User: The target is a family 25 glycosyl hydrolase from Selenomonadaceae: MKGIDVSYANGRVNWDAVAAAGYKFAICRCTYGRHGIDETFIENVNGAHAAGLQVGAYHYSYALNVSQAIEEAEHCRKVIEDAGVLLELPVWFDMEDADGYKVKNGFAFDPNEITAMCRAFLDNIQLNCGVYASFSWLTTYIDWQSLGCAVWNAEWGPGDDIKGMMWQYTDNQHIPGAGYFDANYIYES

The starting antibody Fv, with heavy (HC) and light (LC) chains each numbered sequentially, is: VH: QVQLVQSGAEVKKPGASVKVSCKASGYTFTDYYAHWVRQAPGQGLEWMGRIAAVNGFTKYAPRLQDRVTMTRDTSTSTVYMELSSLRSEDTAVYYCARGTNWSVLDYWGQGTTVTVSS VL: DVVMTQSPLSLPVTLGQPASISCKSSQSLLNIVGDNFLHWFQQRPGQSPRRLIYKVSNRSSGVPDRFSGSGSGTDFTLKISRVEAEDVGVYYCMQNLEVPDTFGQGTRLEIK

Predicted starting complex, target first:
């Protein structure tokens, strides 16, 4: 089944147009870093549910070590609990460095440390969970097979070379009446 | 400005090997695949394979996989294609091209002529 | 391997007239999410190929709007609304859904 992922950057979403185009789920950003809260999280969860979509969440990591990844898991869990929302789909640990924060802070990009940070979040979130990363990170830094978790692979193109739970296949899917979104596919088990 | 600049023409004997280089500039090298495509004289295009610049993972055309090796050097933003056990039918222009699975073969090198003759 | 079949293989056209090139694949080029992975390339005499169109209908940067692509599944078409002298060359369709990536035989466009 197909779905979108959203954050504050998407502004107000026309959820009826998303549902009318055949999308069945939304993954909504809830938190980022150790203290950040996406102010659109509750609005997006409620909008997606009202349109009949299944909902999950994601956390954008700024962790530089295992201790910070644990703090991020605790923060994300508390925000979801306080929101009182139902999630039918996992909470995803978004492990990337798109804005260069890890580089700027002297992060060594050690595969063992990155995998341990993912493990720490997964072990401490206390909710159904998985890891989101690009194909590059999943094949270079993250030993996703040893993690034994749900995997959300970002690999924009014709196919998914990981075939975990979910595949992000584009960052610019046009949906008539709603605009442009990251688009995803969940494999049927 | 995206550029892919290839090494010069080669003349080889049957049974030898050839290694063609392709130097990339004007983009983040590790964000892309490099592909190799060849064209025999008066013929169409044949895809040979690709390499992921970030980690060196390759996929080769099955009919060439025993003879082709692709490598890259991230410090010089250069990809290499080596074809071994050359035959006269390997006479072609060899192109490198950039792409992702999404944005396939969007920029091409100038081509490298490889002539295999006894 | 996915076989890509172009027709015609030779296409003489009068300047200013339309041109149409067919490409058929031996299997569907739709992936599991419904996108078609069919692309068009142009090779002018003595030059490297250049990409014209990707994913059926998306023009590459700098490609004139007289070029358009259409089709789905196994049947695809490249159209040139008004042929210009600079359009002389060989046109290839290509798929990258299944390894190995494969090209059509080429269609040679020339001005009569």
């Amino acid at each position: 089944m197909k779905g979108i992922d959203v954050s504050y950057a998407n502004g107000r979403v026309n959820w009826d147009a998303v549902a009318a185009a055949g999308y069945k789920f939304a993954i909504c950003r809830c938190t980022y870093g150790r203290h950040g809260i996406d102010e659109t999280f509750i609005e997006n969860v409620n909008g997606a549910h009202a349109a009949g979509l299944q909902v999950g969440a994601y956390h954008y990591s700024y962790a530089l070590n295992v201790s910070q990844a644990i703090e991020e898991a605790e923060h994300c869990r508390k925000v979801i609990e306080d929101a009182g929302v139902l999630l039918e789909l996992p909470v995803w640990f978004d492990m990337e460095d798109a804005d260069g924060y890890k580089v700027k802070n002297g992060f060594a990009f050690d595969p063992n440390e990155i995998t341990a940070m993912c493990r720490a979040f997964l072990d401490n979130i206390q909710l159904n969970c998985g890891v989101y990363a690009s194909f590059s990170w999943l094949t270079t830094y993250i030993d996703w097979q040893s993690l034994g978790c749900a995997v959300w692979n970002a690999e924009w193109g014709p196919g998914d070379d990981i075939k975990g739970m979910m595949w992000q296949y584009t960052d610019n899917q046009h949906i008539p009446g709603a605009g442009y979104f990251d688009a995803n596919y969940i494999y049927e088990s | 400005q995206v550029q892919l600049v290839q090494s010069g023409a080669e003349v080889k004997k049957p049974g030898a090997s050839v290694k063609v280089s392709c130097k990339a500039s004007g983009y983040t090298f590790t964000d892309y695949y490099a592909h190799w495509v060849r064209q025999a004289p008066g013929q169409g295009l044949e895809w040979m394979g690709r390499i992921a610049a970030v980690n060196g993972f390759t996929k080769y055309a099955p009919r060439l996989q025993d003879r082709v090796t692709m490598t890259r050097d991230t410090s010089t933003s250069t990809v290499y294609m080596e074809l071994s056990s050359l035959r006269s039918e390997d006479t072609a222009v060899y192109y490198c091209a950039r792409g992702t699975n999404w944005s396939v073969l969007d920029y091409w090198g100038q081509g490298t002529t490889v002539t295999v003759s006894s | 391997d996915v076989v890509m079949t172009q027709s015609p293989l030779s296409l003489p056209v009068t300047l200013g007239q339309p041109a149409s090139i067919s490409c058929k694949s031996s299997q569907s080029l739709l992936n599991i999410v419904g996108d078609n992975f069919l692309h068009w390339f142009q090779q002018r005499p003595g030059q490297s190929p250049r990409r014209l169109i990707y994913k059926v209908s998306n023009r590459s940067s700098g490609v004139p709007d007289r070029f358009s692509g259409s089709g789905s599944g196994t049947d695809f078409t490249l159209k040139i609304s008004r042929v210009e002298a600079e359009d002389v060359g060989v046109y290839y369709c290509m798929q990258n859904l299944e390894v190995p990536d494969t090209f059509g035989q080429g269609t040679r466009l020339e001005i009569k």

Advisor: The structures and binding effects described here, however plausible, are computed predictions rather than measurements.

User: By your best estimate, does tryptophan in place of LC Phe37 strengthen, weaken or preserve binding?

Advisor: It strengthens binding, by this estimate, and the variant becomes the parent sequence. Both rings at this CDR-L1 position rest against the target's loop residues Gly157 and Pro158. The broader indole may cover that glycine-proline surface more fully.

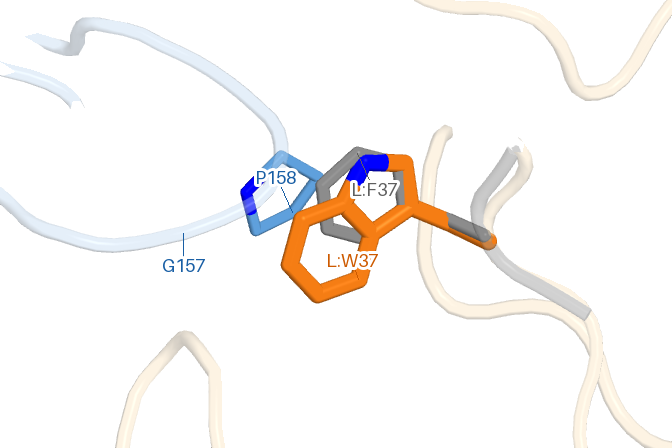
Tryptophan (orange) in place of LC Phe37 (gray), beside target Gly157 and Pro158 (blue). Each close-up shows one of several predicted models, with close polar atoms joined by dashes; a bond that most other predictions lack is treated as absent in the text.

User: Do tyrosine in place of LC Ile32 and isoleucine in place of LC Val33 cost us any binding?

Advisor: Yes, a large loss is predicted, so the parent sequence stays. In its CDR-L1, Ile32 lies against target Trp167 and Tyr185, while Val33 nestles among target Lys2, Tyr169 and Tyr185 and makes a backbone hydrogen bond to Lys2. The variant cannot be placed reliably. Larger side chains may crowd these target strands, but neither mutation is tested alone.

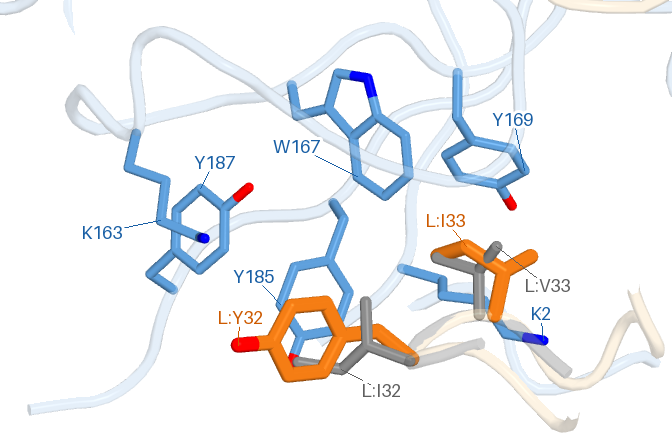
Tyrosine in place of LC Ile32 and isoleucine in place of LC Val33, near target Lys2, Trp167, Tyr169 and Tyr185.

User: Is binding diminished with aspartate in place of HC Asn55?

Advisor: No, predicted binding is about the same, and the mutation is not kept. This CDR-H2 residue trades a hydrogen bond to target Thr139 for one to Ser136 in the same helical patch, plausibly an even exchange.

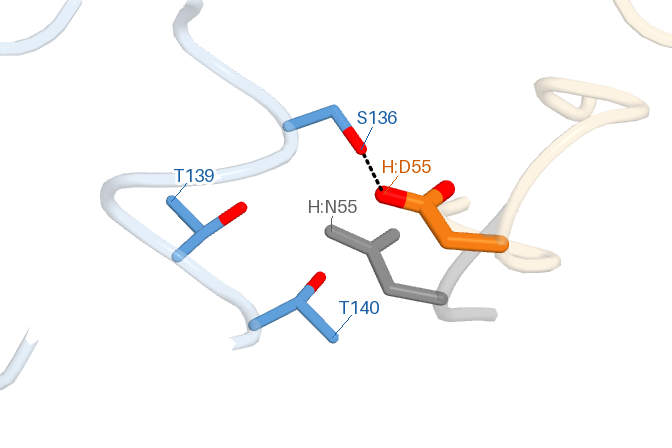
Aspartate in place of HC Asn55, near target Ser136, Thr139 and Thr140.

User: What is your estimate for glycine in place of HC Asn101 with proline in place of LC Ile32?

Advisor: Binding weakens, by this estimate, and the pair is dropped. HC Asn101 in CDR-H3 leans on target Trp156, whereas glycine only grazes that loop. LC Pro32 still meets target Tyr185 but no longer reaches Trp167. This trial cannot separate the two effects.

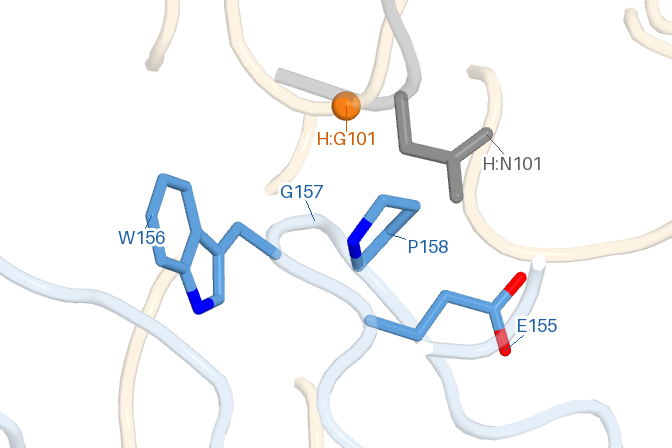
Glycine in place of HC Asn101, beside target Trp156, Gly157 and Pro158.

User: Is there a cost to histidine in place of HC Asn101 with tyrosine in place of LC Asn31?

Advisor: Yes, modelled binding falls sharply, and the parent sequence stands. There, HC Asn101 touches target Trp156, and LC Asn31 in CDR-L1 hydrogen-bonds to the backbone of target Pro158. Bulky rings may not fit along this loop, though the variant's placement is too uncertain to show it.

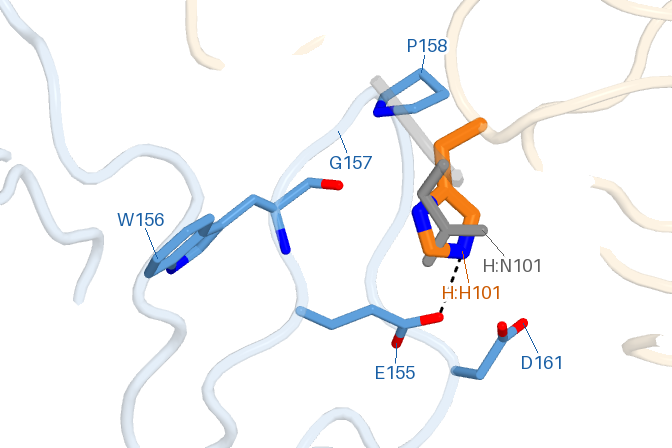
Histidine in place of HC Asn101, near target Trp156, Pro158 and Asp161.

User: Is binding diminished with serine in place of both HC Phe57 and LC Trp37?

Advisor: Yes, greatly in the prediction, so neither is kept. HC Phe57 in CDR-H2 sits against target Thr139, and LC Trp37 covers target Gly157 and Pro158. No dependable complex emerges, perhaps because small, polar serines cannot replace that aromatic surface.

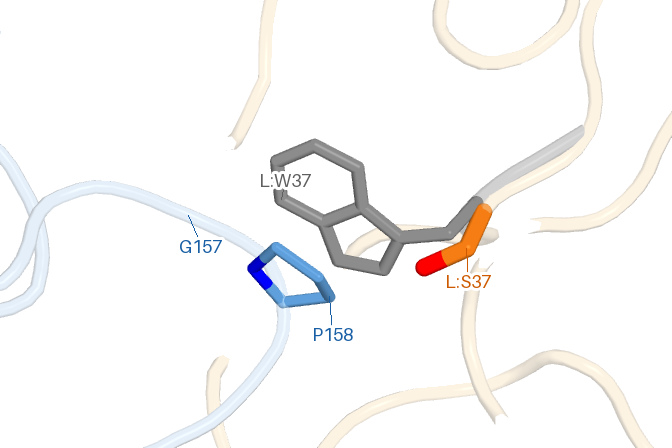
Serine in place of LC Trp37, overlaid on the parent's pose beside target Gly157 and Pro158.

User: Would valine in place of HC Asn55 and leucine in place of HC Phe57 strengthen, weaken or preserve binding?

Advisor: They are expected to weaken it and are set aside. Both original residues engage target Thr139, the asparagine through a hydrogen bond. Valine instead touches target Thr140, and leucine meets target Phe135. These nonpolar contacts apparently fit the helix less well, though either mutation could be responsible.

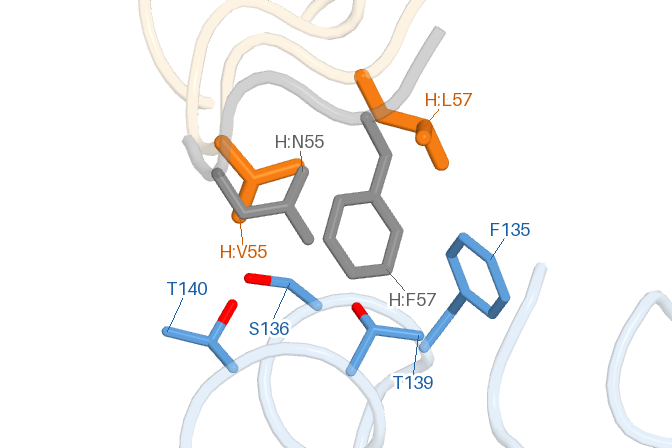
Valine in place of HC Asn55 and leucine in place of HC Phe57, near target Phe135, Thr139 and Thr140.

User: Do we lose anything with leucine in place of both HC Phe57 and HC Trp102, plus proline in place of LC Ile32?

Advisor: Yes, computed binding drops, leaving the parent sequence unchanged. HC position 57 shifts from target Thr139 to Phe135, HC Leu102 in CDR-H3 retains the contact with target Trp156, and LC Pro32 again loses target Trp167. HC Leu57 and LC Pro32 both appear in earlier setbacks, making them the likelier causes.

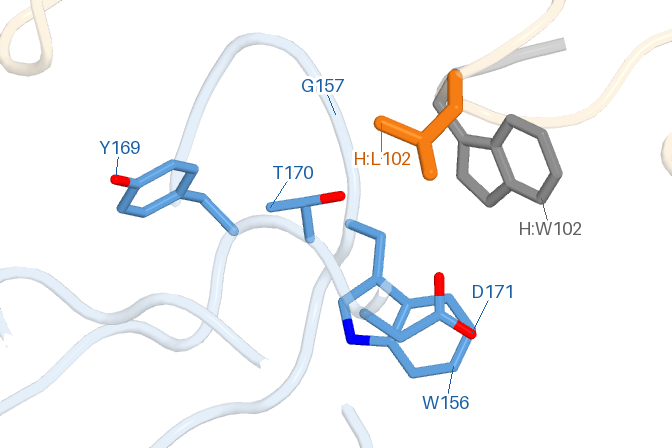
Leucine in place of HC Trp102, near target Trp156 and Thr170.

User: Is binding diminished with leucine in place of HC Ala52 and glycine in place of HC Asn101?

Advisor: No, it is predicted to be enhanced, and this becomes the parent sequence. In CDR-H2, leucine reaches target Phe135, where alanine has no consistent contact. HC Gly101 replaces packing against target Trp156 with a hydrogen bond between their backbones, although HC Trp102 loses its own contact there. Added hydrophobic contact and a more flexible loop may both contribute.

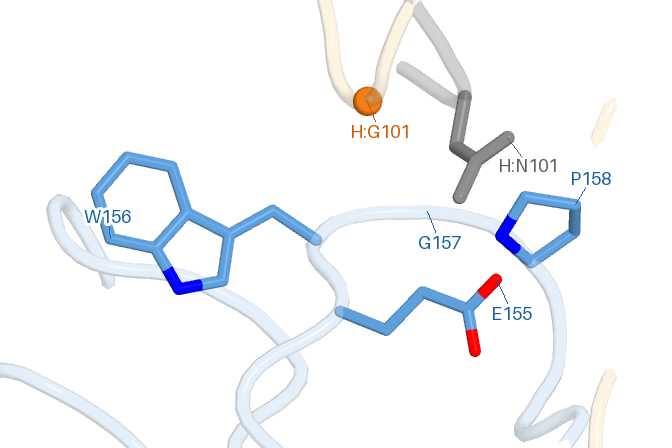
Glycine in place of HC Asn101, beside target Glu155, Trp156 and Gly157.

User: How do you estimate binding changes with asparagine in place of HC Leu52 and leucine in place of LC Asn31?

Advisor: It weakens severely, by this estimate, so both are rejected. The variant has no trustworthy bound arrangement. Asparagine removes a hydrophobic partner for target Phe135, and leucine's side chain cannot hydrogen-bond to the backbone of target Pro158, so either could matter.

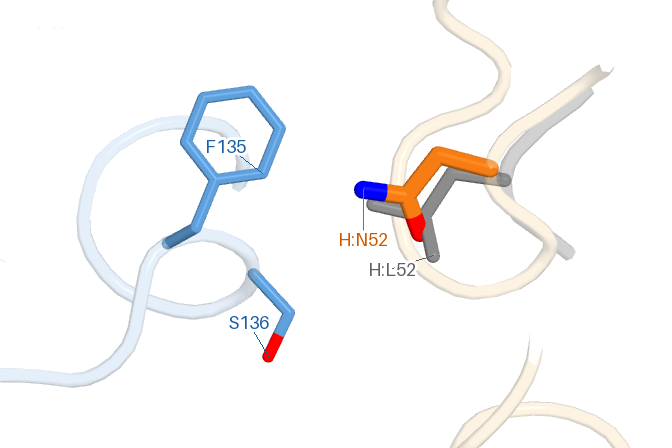
Asparagine in place of HC Leu52, overlaid on the parent's pose near target Phe135 and Ser136.

User: Do leucine in place of HC Trp102 and glutamate in place of LC Leu30 cost us anything?

Advisor: No, the model predicts a gain, and both enter the parent sequence. HC Trp102 rests on target Thr170, while leucine contacts target Trp156 and may fit beside that ring more easily. Neither residue at LC position 30, in CDR-L1, steadily touches the target, so contacts do not explain any contribution from it.

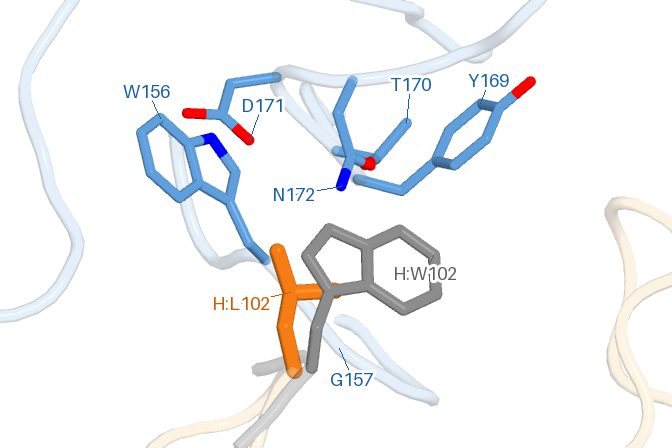
Leucine in place of HC Trp102, near target Trp156, Thr170 and Asn172.

User: Is binding diminished with tryptophan in place of HC Phe57 and tyrosine in place of both LC Asn31 and LC Val33?

Advisor: Yes, predicted binding is much diminished, and none is carried forward. In the parent sequence, HC Phe57 now meets target Phe135, LC Asn31 bonds to target Pro158, and LC Val33 sits among target Lys2, Tyr169 and Tyr185. All three grow, so crowding is plausible, but there is no reliable structure to confirm it.

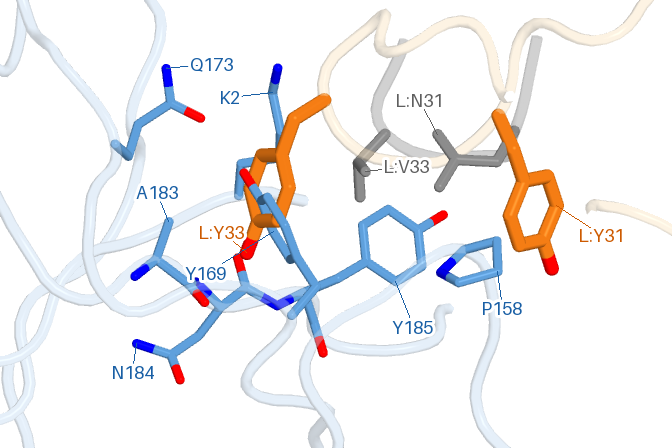
Tyrosine in place of LC Asn31 and LC Val33, overlaid on the parent's pose near target Lys2, Pro158, Tyr169 and Tyr185.

User: What do you estimate for lysine in place of HC Leu52, methionine in place of HC Phe57 and proline in place of HC Val104?

Advisor: Binding strengthens, by this estimate, giving a new parent sequence. Lysine exchanges leucine's contact with target Phe135 for a hydrogen bond to Ser136. Flexible methionine keeps target Phe135 and adds Thr139, while HC position 104 in CDR-H3 has no steady contact either way. Better coverage of the helix may outweigh the hydrogen bonds that HC Asn55 loses to target Thr139 and Thr140, but no single mutation can take the credit.

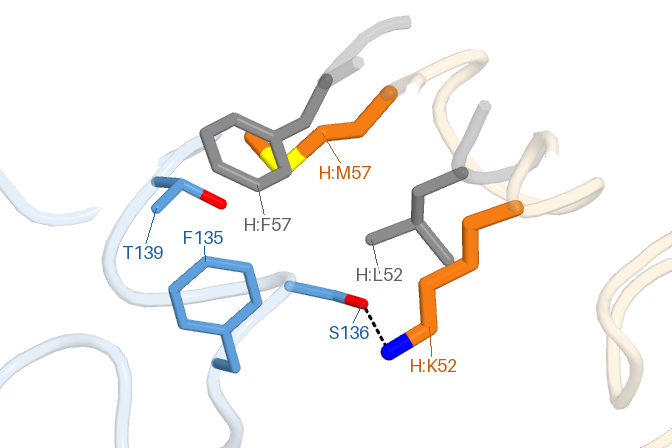
Lysine in place of HC Leu52 and methionine in place of HC Phe57, beside target Phe135, Ser136 and Thr139.

User: Is there a price for tyrosine in place of HC Leu102 with threonine in place of LC Asp35?

Advisor: Yes, a loss of binding is predicted, so the parent sequence stays. Tyrosine keeps target Trp156 but trades packing against Thr170 for a hydrogen bond to Asn172. In CDR-L1, threonine loses aspartate's faint contact with target Tyr169. Elsewhere, HC Lys52 leaves target Ser136 for Phe135, HC Asn55 regains its bond to target Thr139, and LC Val33 reaches target Trp167. The new contacts apparently do not repay those lost.

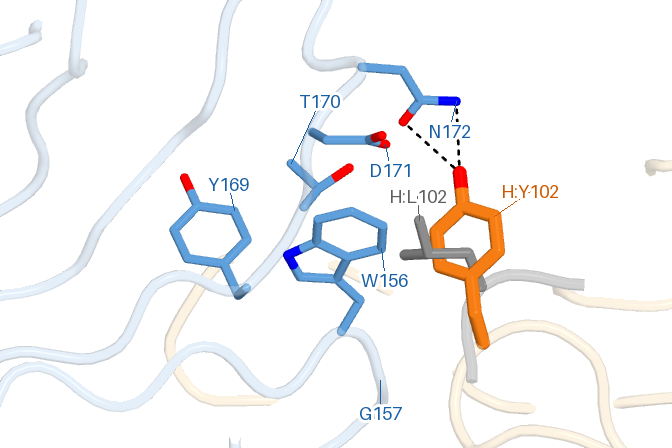
Tyrosine in place of HC Leu102, near target Trp156, Thr170 and Asn172.

User: Is binding diminished with isoleucine in place of HC Val54 and threonine in place of LC Asp35?

Advisor: No, modelled binding is essentially unchanged, and neither is adopted. At HC position 54 in CDR-H2, both side chains merely brush target Ser136. LC position 35 loses its glancing contact with target Tyr169, and LC Val33 its backbone bond to target Lys2, with no evident net cost.

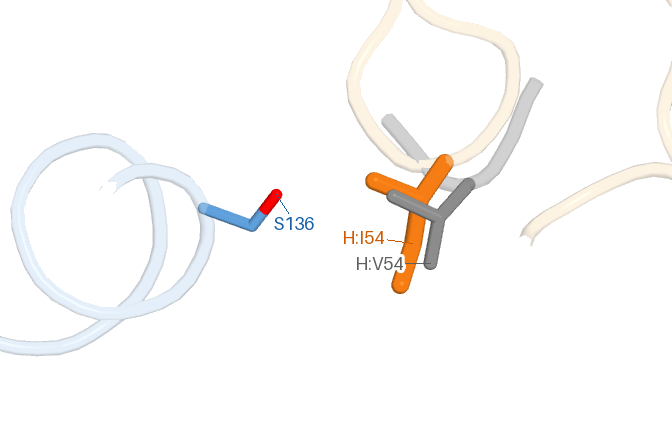
Isoleucine in place of HC Val54, beside target Ser136.

User: Which design ranks best overall?

Advisor: The current parent sequence, which is predicted to bind far better than the start. It carries HC Lys52, Met57, Gly101, Leu102 and Pro104, with LC Glu30 and Trp37, and its interface is modelled with confidence: VH: QVQLVQSGAEVKKPGASVKVSCKASGYTFTDYYAHWVRQAPGQGLEWMGRIKAVNGMTKYAPRLQDRVTMTRDTSTSTVYMELSSLRSEDTAVYYCARGTGLSPLDYWGQGTTVTVSS VL: DVVMTQSPLSLPVTLGQPASISCKSSQSLENIVGDNWLHWFQQRPGQSPRRLIYKVSNRSSGVPDRFSGSGSGTDFTLKISRVEAEDVGVYYCMQNLEVPDTFGQGTRLEIK

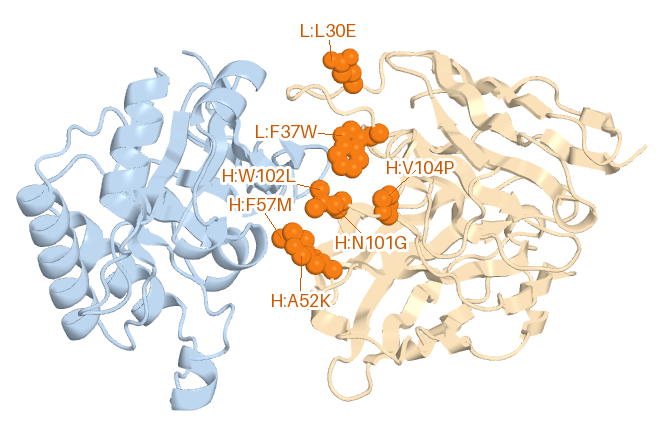
The final complex, with the target pale blue, the binder pale orange and side chains that differ from the start as orange spheres.

User: What does this target want from a binder?

Advisor: On the LC, the predictions favor compact, branched side chains against the target's strands: Ile32 on target Trp167 and Tyr185, and Val33 among target Lys2, Tyr169 and Tyr185. The target's Gly157 and Pro158 suit the broad ring of LC Trp37, with the small, polar LC Asn31 bonding to the proline's backbone.

On the HC, they favor Leu102 against target Trp156 and Thr170, flexible Met57 across target Phe135 and Thr139, and Lys52 hydrogen-bonding to target Ser136. HC Lys59, never varied, supplies a salt bridge to target Asp161.

They argue against bulkier residues at LC positions 31 to 33, proline at LC 32, serine at LC 37, serine or leucine at HC 57, and tyrosine at HC 102. These cautions come from combined mutations, so each position's share remains an inference.